Designing a minibinder for ribosomal protein uS8

The starting design is a 64-residue minibinder that rests its first and third helices against bacterial uS8, a protein of the small ribosomal subunit.

Target sequence: MTTDPIADMLTQIRNAIAVKKSEISLRHSMLKENLANVFEHEGWIKKVEATGDGTQKMLRLELRYSPNGSPSITGIKRVSKPGQRIYARVSEIPKLRVGIGATIISTSRGLMTDKQARQAKVGGEVICQIW

Starting design: DEEEEALDRLFDAFLAFRKEGTEESFDRLRAAAAEGREKLSPTVYRNMMRMMAEDVRAFLRANQ

Predicted complex (target, then binder):
């Protein structure tokens, strides 16, 4: 979907892992940067870095692999889409658990994991899942 | 606290509005948003307005 930049970002990550790339570069946006920061903080990717300026600003993601070559990210899935948005109340967040992975929720207090959203007692839009 | 309660009421009103899509649910959303403007931090309020924007615009278009 060319109208869903987050879905494109997740697809680029998935494709890069499949061919074992060490990094990818994306057109920058604040939403992409915020999502990448969550992935970095949670240990799914190694590093996120904004480079360049103006209309040439890019977002560089260093992918994380274990010493044996296994990627930290096993799977990644877009949940809410521009044409079909999915929201969750605080009470519904426990149902969003993805094993040992994370569900990323865009809340009025920021983009965060399901665990963080439950602790902060806020609901929001269910952006994606990563495991 | 007072901000948390106002935020909960606004978010709940938004979800109800998305489900019902009526003038009545929109009026309740407007009331909760007015409360939020008074009680939420500017950042939280702005984020809520941004979250709701598409649904509100679609509703207003459909009722014009």
């Amino acid at each position: 979907m060319t109208t869903d930049p987050i879905a494109d970002m997740l697809t680029q990550i998935r494709n890069a892992i499949a061919v074992k790339k060490s990094e990818i570069s994306l057109r920058h946006s604040m939403l992409k940067e915020n999502l990448a920061n969550v992935f970095e903080h949670e240990g799914w990717i190694k590093k996120v870095e904004a480079t360049g300026d103006g209309t040439q600003k890019m977002l560089r993601l260093e992918l994380r692999y274990s010493p044996n070559g296994s990627p930290s990210i096993t799977g990644i899935k877009r949940v809410s889409k521009p044409g079909q948005r999915i929201y969750a109340r605080v009470s519904e967040i426990p149902k969003l658990r993805v094993g040992i992975g994370a569900t990323i929720i865009s809340t009025s207090r920021g983009l965060m994991t399901d665990k963080q959203a439950r602790q902060a007692k806020v609901g929001g839009e269910v952006i994606c899942q990563i495991w | 606290d007072e901000e948390e309660e106002a935020l909960d009421r606004l978010f709940d009103a938004f979800l109800a509005f998305r489900k019902e899509g009526t003038e009545e649910s929109f009026d309740r959303l407007r009331a909760a948003a007015a409360e939020g403007r008074e009680k939420l931090s500017p950042t939280v309020y702005r984020n809520m307005m941004r979250m709701m924007a598409e649904d509100v615009r679609a509703f207003l278009r459909a009722n014009q």

On the binder's helix 1, Phe11, Phe14, Leu15 and Arg18 gather around target Tyr87, while Glu3 and Asp12 form salt bridges with target Arg109 and Arg89, respectively. On helix 3, Met51 also meets Tyr87, Asn47 and Met48 lie against target Ser108, and Glu54 pairs with target Arg85. Throughout, residues numbered 85 or higher are the target's, and the rest are the binder's.

All structures and binding outcomes here are computer predictions, not measurements. Each variant is built on, and compared with, the working design, meaning the best one so far.

1. What does Leu7→Asp + Glu23→Arg + Val44→Ala + Arg50→Asn do? Prediction: It is expected to help greatly, and becomes the working design. Leu7 only grazed the target, whereas Asp7 hydrogen-bonds to Ser108. Ala44 gives up valine's packing on Arg109, and positions 23 and 50 stay off the interface. A polar partner for the serine plausibly explains the gain, though no change is tested alone.

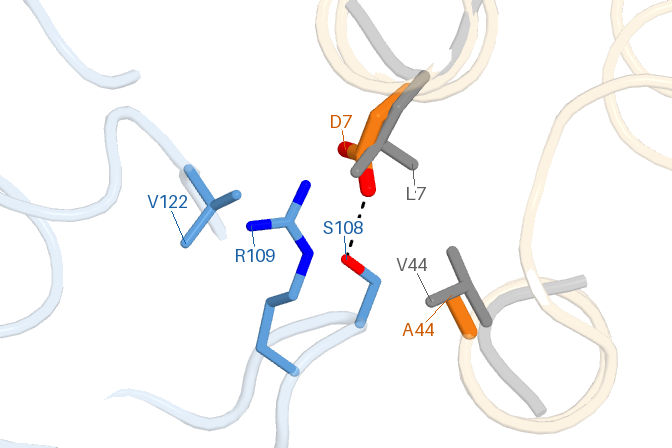
Leu7→Asp and Val44→Ala near target Ser108, Arg109 and Val122, with old side chains gray, new ones orange and target residues blue. Dashes in these pictures mark polar contacts in a single prediction; some don't hold up in repeat predictions, and the text doesn't count them.

2. How does Phe11→Thr + Leu15→Ile + Arg18→Ile + Met51→Leu fare? Prediction: The calculation strongly disfavors it. All four original residues touch Tyr87, and the variant has no reliable placement on the target. Reshaping so much of the tyrosine's surroundings may remove the main anchor.

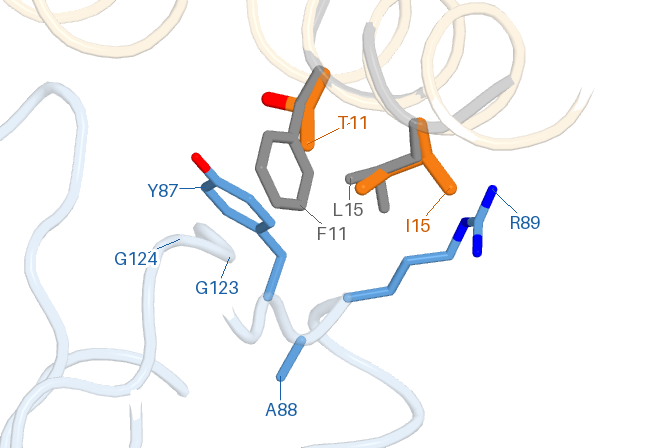
Phe11→Thr and Leu15→Ile, overlaid on the working design's pose beside target Tyr87, Ala88 and Arg89.

3. What about Asp12→Gln + Leu15→Phe + Arg18→Thr + Glu54→His? Prediction: This is expected to hurt badly. The salt bridges to Arg89 and Arg85 disappear, and Phe11 leaves Tyr87. Phe15 reaches Glu92, Met51 reaches Gly124 and Asp55 hydrogen-bonds to Tyr87, but these additions apparently cannot cover the losses.

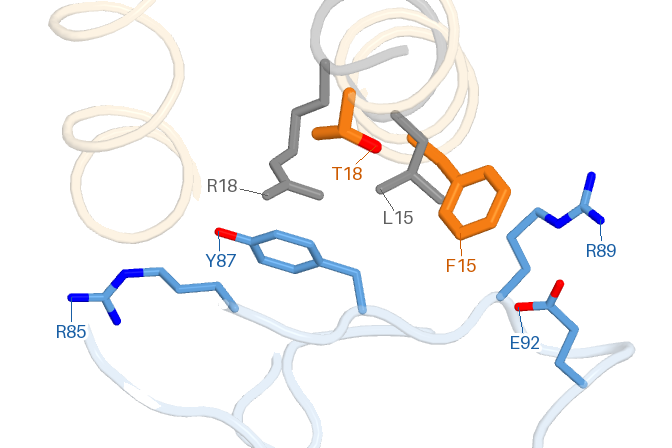
Leu15→Phe and Arg18→Thr among target Arg85, Tyr87, Arg89 and Glu92.

4. Where does Phe14→Val + Leu15→Phe lead? Prediction: The pair is heavily disfavored. Phe14 and Leu15 both lie against Tyr87, and no convincing bound structure emerges after their replacement. Shrinking one while enlarging the other may spoil the fit, even though both remain hydrophobic.

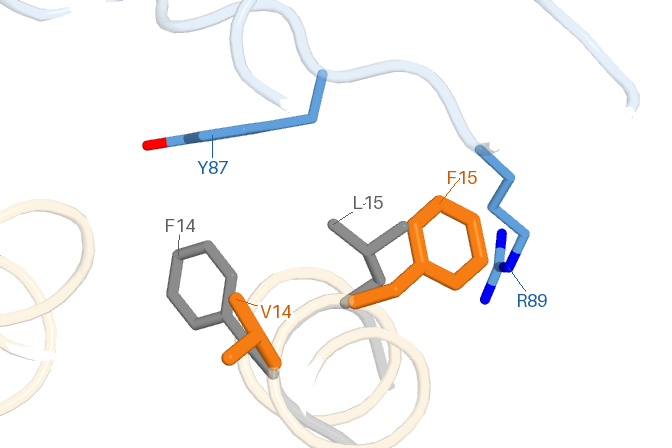
Phe14→Val and Leu15→Phe, superimposed on the working design's pose at target Tyr87 and Arg89.

5. What happens with Asp7→Trp + Arg18→Phe? Prediction: It is expected to hurt severely. Tryptophan replaces Ser108's small hydrogen-bond partner, and phenylalanine replaces a flexible chain lying on Tyr87. The rings may be hard to accommodate, but the variant's position is too uncertain to tell.

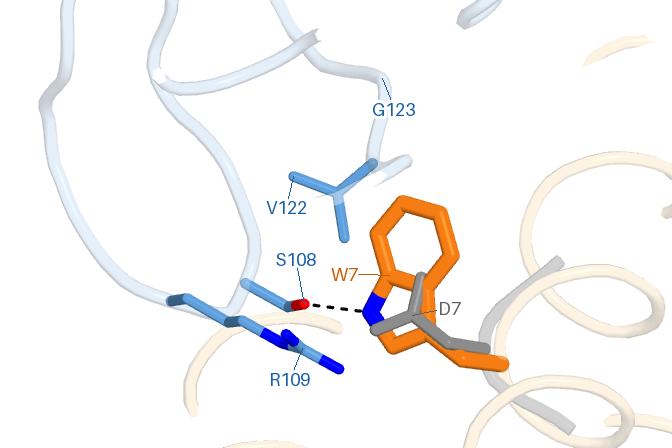
Asp7→Trp beside target Ser108, Arg109, Val122 and Gly123.

6. How does Asp7→Leu + Ala16→Glu + Arg30→Lys + Asp55→Ser compare? Prediction: It is strongly disfavored. Leu7 rests on Ser108, but its side chain cannot hydrogen-bond. The other positions touch the target faintly at most, so the lost bond is the likeliest cause, in keeping with variant 1.

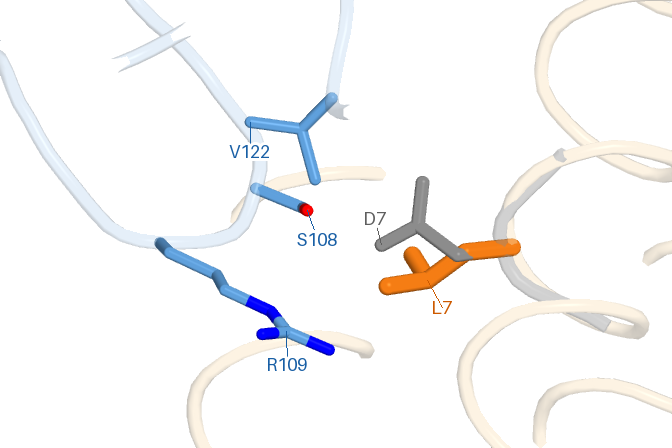
Asp7→Leu near target Ser108, Arg109 and Val122.

7. What comes of Asp12→Glu + Leu15→Phe? Prediction: Together they are expected to hurt greatly. Asp12 paired with Arg89, and Leu15 touched both Arg89 and Tyr87; the new contacts cannot be assigned reliably. Glutamate keeps the charge, which casts suspicion on Phe15, shared with variants 3 and 4, although the acid's extra length could matter too.

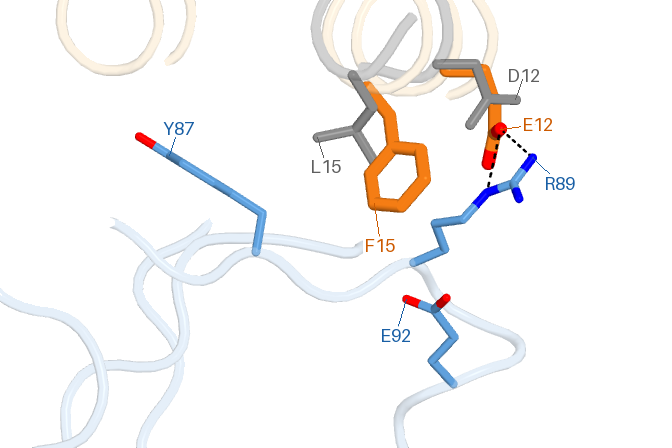
Asp12→Glu and Leu15→Phe with target Tyr87, Arg89 and Glu92.

8. What is the effect of Asp8→Trp + Arg18→Gly? Prediction: The calculation disfavors it by a wide margin, and finds no dependable binding arrangement. Asp8 only brushed Lys121, while Arg18 leaned on Tyr87. Glycine removes that side chain and tends to loosen helices, though the bulky tryptophan may share the blame.

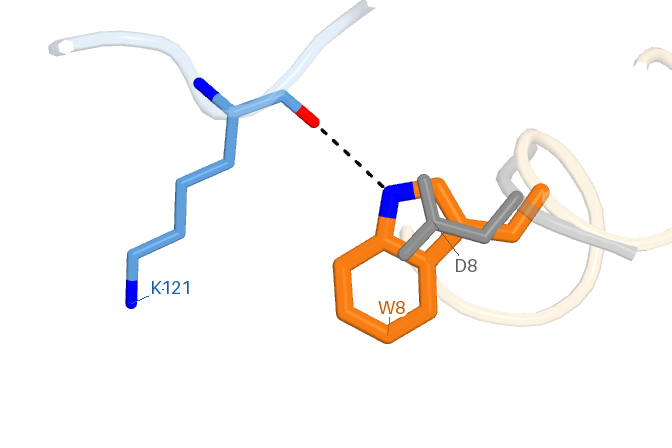
Asp8→Trp next to target Lys121.

9. And Leu15→Glu + Arg18→Ile? Prediction: It is expected to hurt badly. With no trustworthy complex to inspect, one reading is that a charge suits Leu15's place against Tyr87 poorly, even with Arg89 nearby. Isoleucine may also lack Arg18's reach.

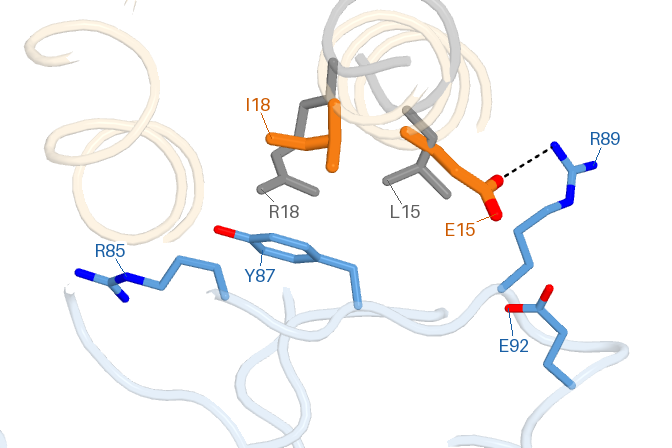
Leu15→Glu and Arg18→Ile near target Arg85, Tyr87, Arg89 and Glu92.

10. What follows from Ala6→Met + Asp8→Lys + Met52→Ile + Val56→Ala? Prediction: The result is about neutral, and the working design stays. Position 8 loses its faint touch on Lys121, and the other three have no lasting target contact before or after. Arg18 gains a hydrogen bond to the Arg85 backbone, without a net benefit.

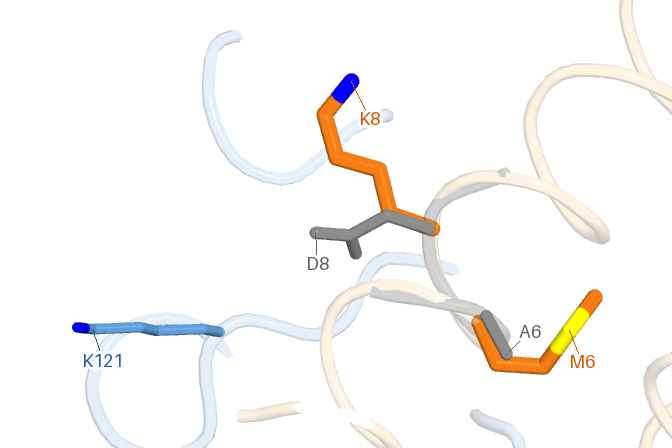
Asp8→Lys and Ala6→Met, shown with target Lys121.

11. How does Glu4→Asn + Phe11→Ile + Asp12→Asn + Leu15→Met turn out? Prediction: It is disfavored. Phe11 spanned Tyr87 to Arg89 plus Gly123 and Gly124, whereas Ile11 keeps only Arg89. Asn12 trades the salt bridge for a hydrogen bond, and Met51 leaves Thr107. Asn4 gains a hydrogen bond to Arg109 and Met15 adds Ala88, but the lost charge pair or isoleucine's shape may outweigh both.

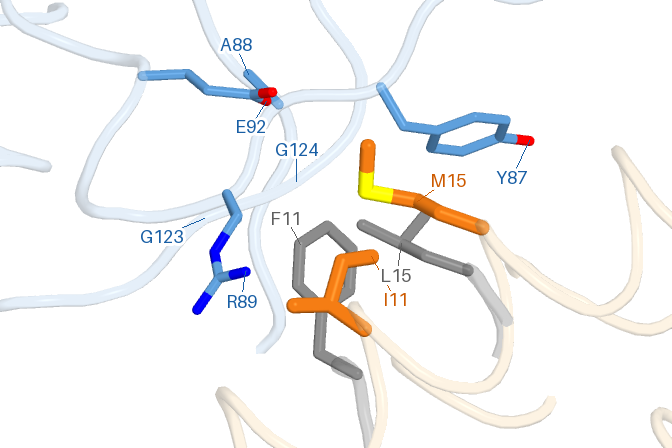
Phe11→Ile and Leu15→Met among target Tyr87, Ala88, Arg89 and Gly123.

12. What does Glu4→Arg + Phe11→Val + Ala44→Gly + Met51→His bring? Prediction: The set is expected to hurt severely, and the binder cannot be placed with confidence. Valine and histidine replace two hydrophobic neighbors of Tyr87, glycine may weaken helix 3 near Ser108, and Arg4 could be repelled by Arg109 and Lys121. Any of these might contribute.

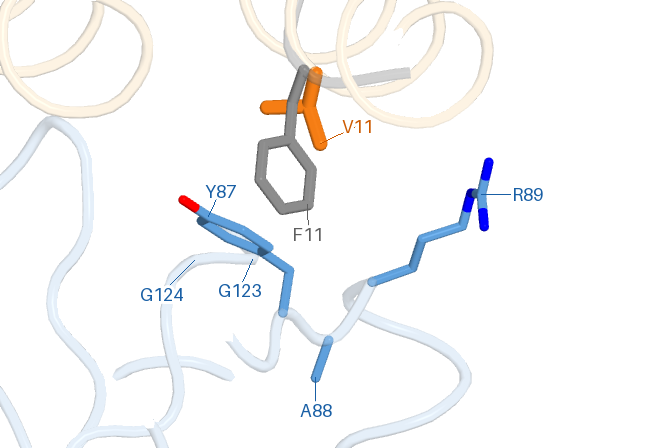
Phe11→Val, overlaid on the working design's pose near target Tyr87, Arg89 and Gly123.

13. What about Asp8→Arg + Phe11→Leu? Prediction: The calculation favors it, and both changes enter the working design. Arg8 drops the light contact with Lys121, Leu11 retains only Gly123 from phenylalanine's broad footprint, and Met51 loses Thr107. These contacts do not explain the gain. Both new residues are good helix formers, and leucine, unlike the threonine, isoleucine and valine tried at 11, does not branch next to the backbone, which may matter.

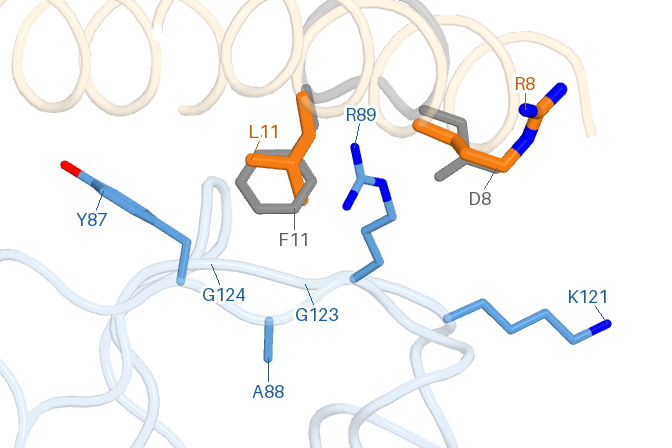
Phe11→Leu and Asp8→Arg with target Tyr87, Arg89, Lys121 and Gly123.

14. How does Glu4→Ala + Ala16→Glu fare? Prediction: Little difference is expected, so neither change is kept. Glu4 rested on Lys121, whereas Ala4 only skims it, Arg109 and Ala120. Glu16 grazes Arg89, and Asp7 picks up Val122. These look like minor trades at the rim of the interface.

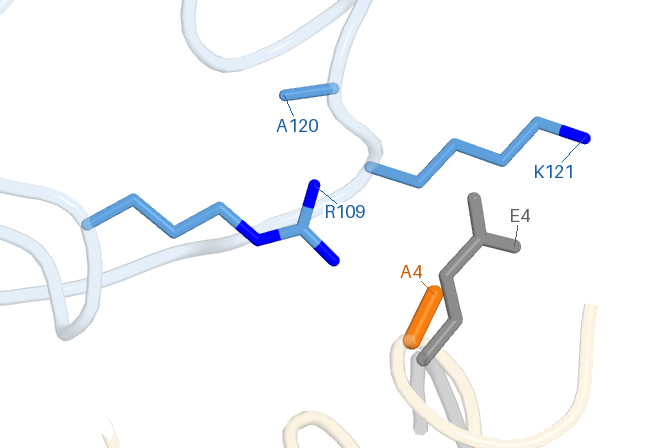
Glu4→Ala beside target Arg109, Ala120 and Lys121.

15. What happens with Glu4→Ala + Arg57→Glu? Prediction: This pairing is strongly disfavored. Ala4 makes the same light contacts as in variant 14, and Met51 regains Thr107. That points toward position 57, although neither residue there holds onto the target. The charge reversal might disturb the binder itself, but the contacts give no answer.

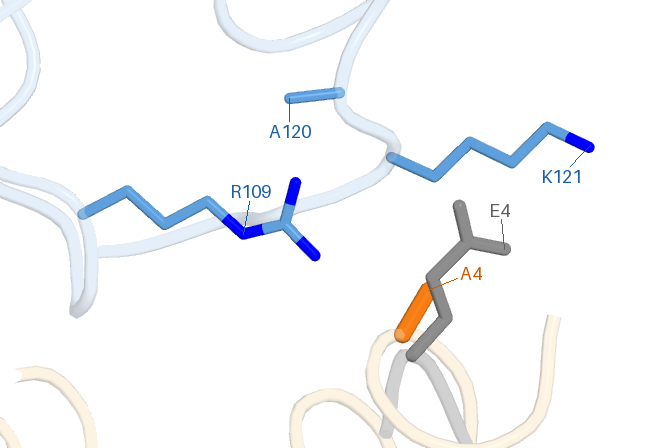
Glu4→Ala in this variant, with target Arg109, Ala120 and Lys121.

16. Where does Ala6→Ile + Ala32→Val lead? Prediction: It comes out roughly even and is not carried forward. Neither position engages the target before or after, and the extra hydrophobic bulk seems tolerated.

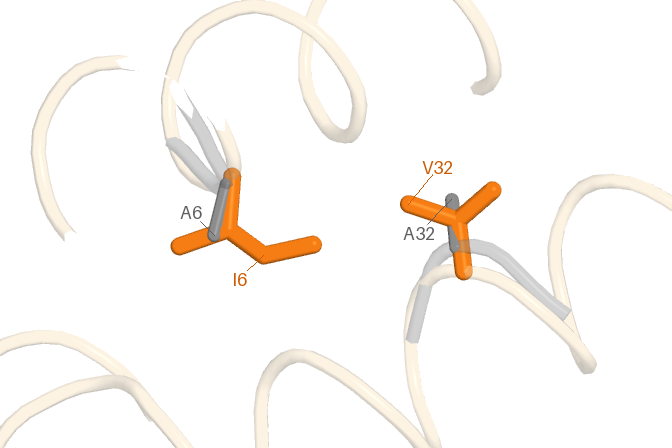
Ala6→Ile and Ala32→Val, with no target residue near enough to draw.

17. What does Arg8→Lys + Leu11→Phe + Arg23→Leu + Ala62→Lys do? Prediction: It is expected to hurt greatly. Phe11 recovers its broad footprint, Met51 regains Thr107 and Arg18 hydrogen-bonds to the Arg85 backbone, while Ala44 comes off Ser108. The result fits a preference for leucine at 11, but the other three changes, all off the interface, could also be responsible. More contact need not mean better predicted binding.

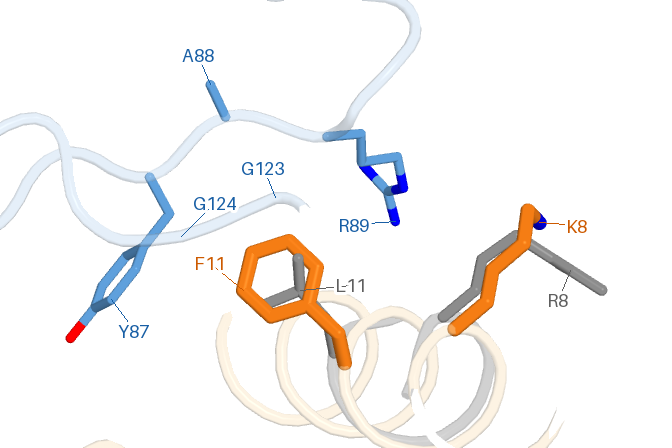
Leu11→Phe and Arg8→Lys with target Tyr87, Ala88, Arg89, Gly123 and Gly124.

The best design overall is variant 13, which the calculation strongly favors over the start. It carries Leu7→Asp + Asp8→Arg + Phe11→Leu + Glu23→Arg + Val44→Ala + Arg50→Asn.

Final design: DEEEEADRRLLDAFLAFRKEGTRESFDRLRAAAAEGREKLSPTAYRNMMNMMAEDVRAFLRANQ

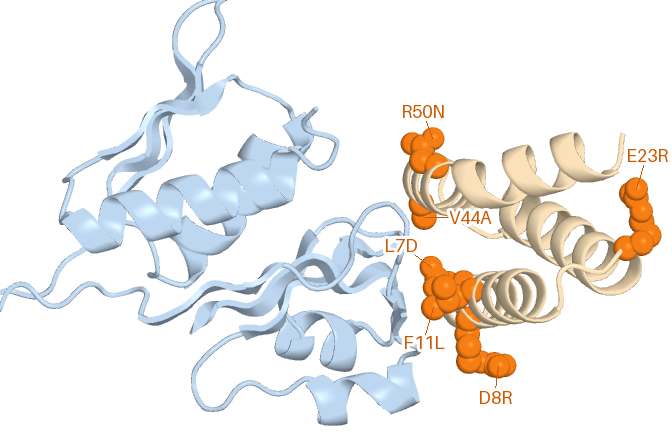
The final complex, with the target pale blue, the binder pale orange and side chains that differ from the start as orange spheres.

So what does uS8 want from a binder? The predictions favor a nonpolar cradle for target Tyr87, built from Phe14, Leu15, Met51 and the long chain of Arg18, with Leu11 nearby on target Gly123. They also favor keeping acidic side chains at 12 and 54, opposite target Arg89 and Arg85. At target Ser108, the preferred arrangement has hydrogen bonds from Asp7 and Asn47, the latter to the backbone, with Ala44 and Met48 packed alongside.

The calculation disfavors variants that put a hydrophobic residue at 7, threonine, valine or isoleucine at 11, or phenylalanine or glutamate at 15. The same goes for those that replace Arg18 or give up the Arg89 salt bridge. Positions off the interface often seem tolerant, though the charge reversal at 57 calls for caution. Because every variant combines changes, each of these single-position preferences remains an inference.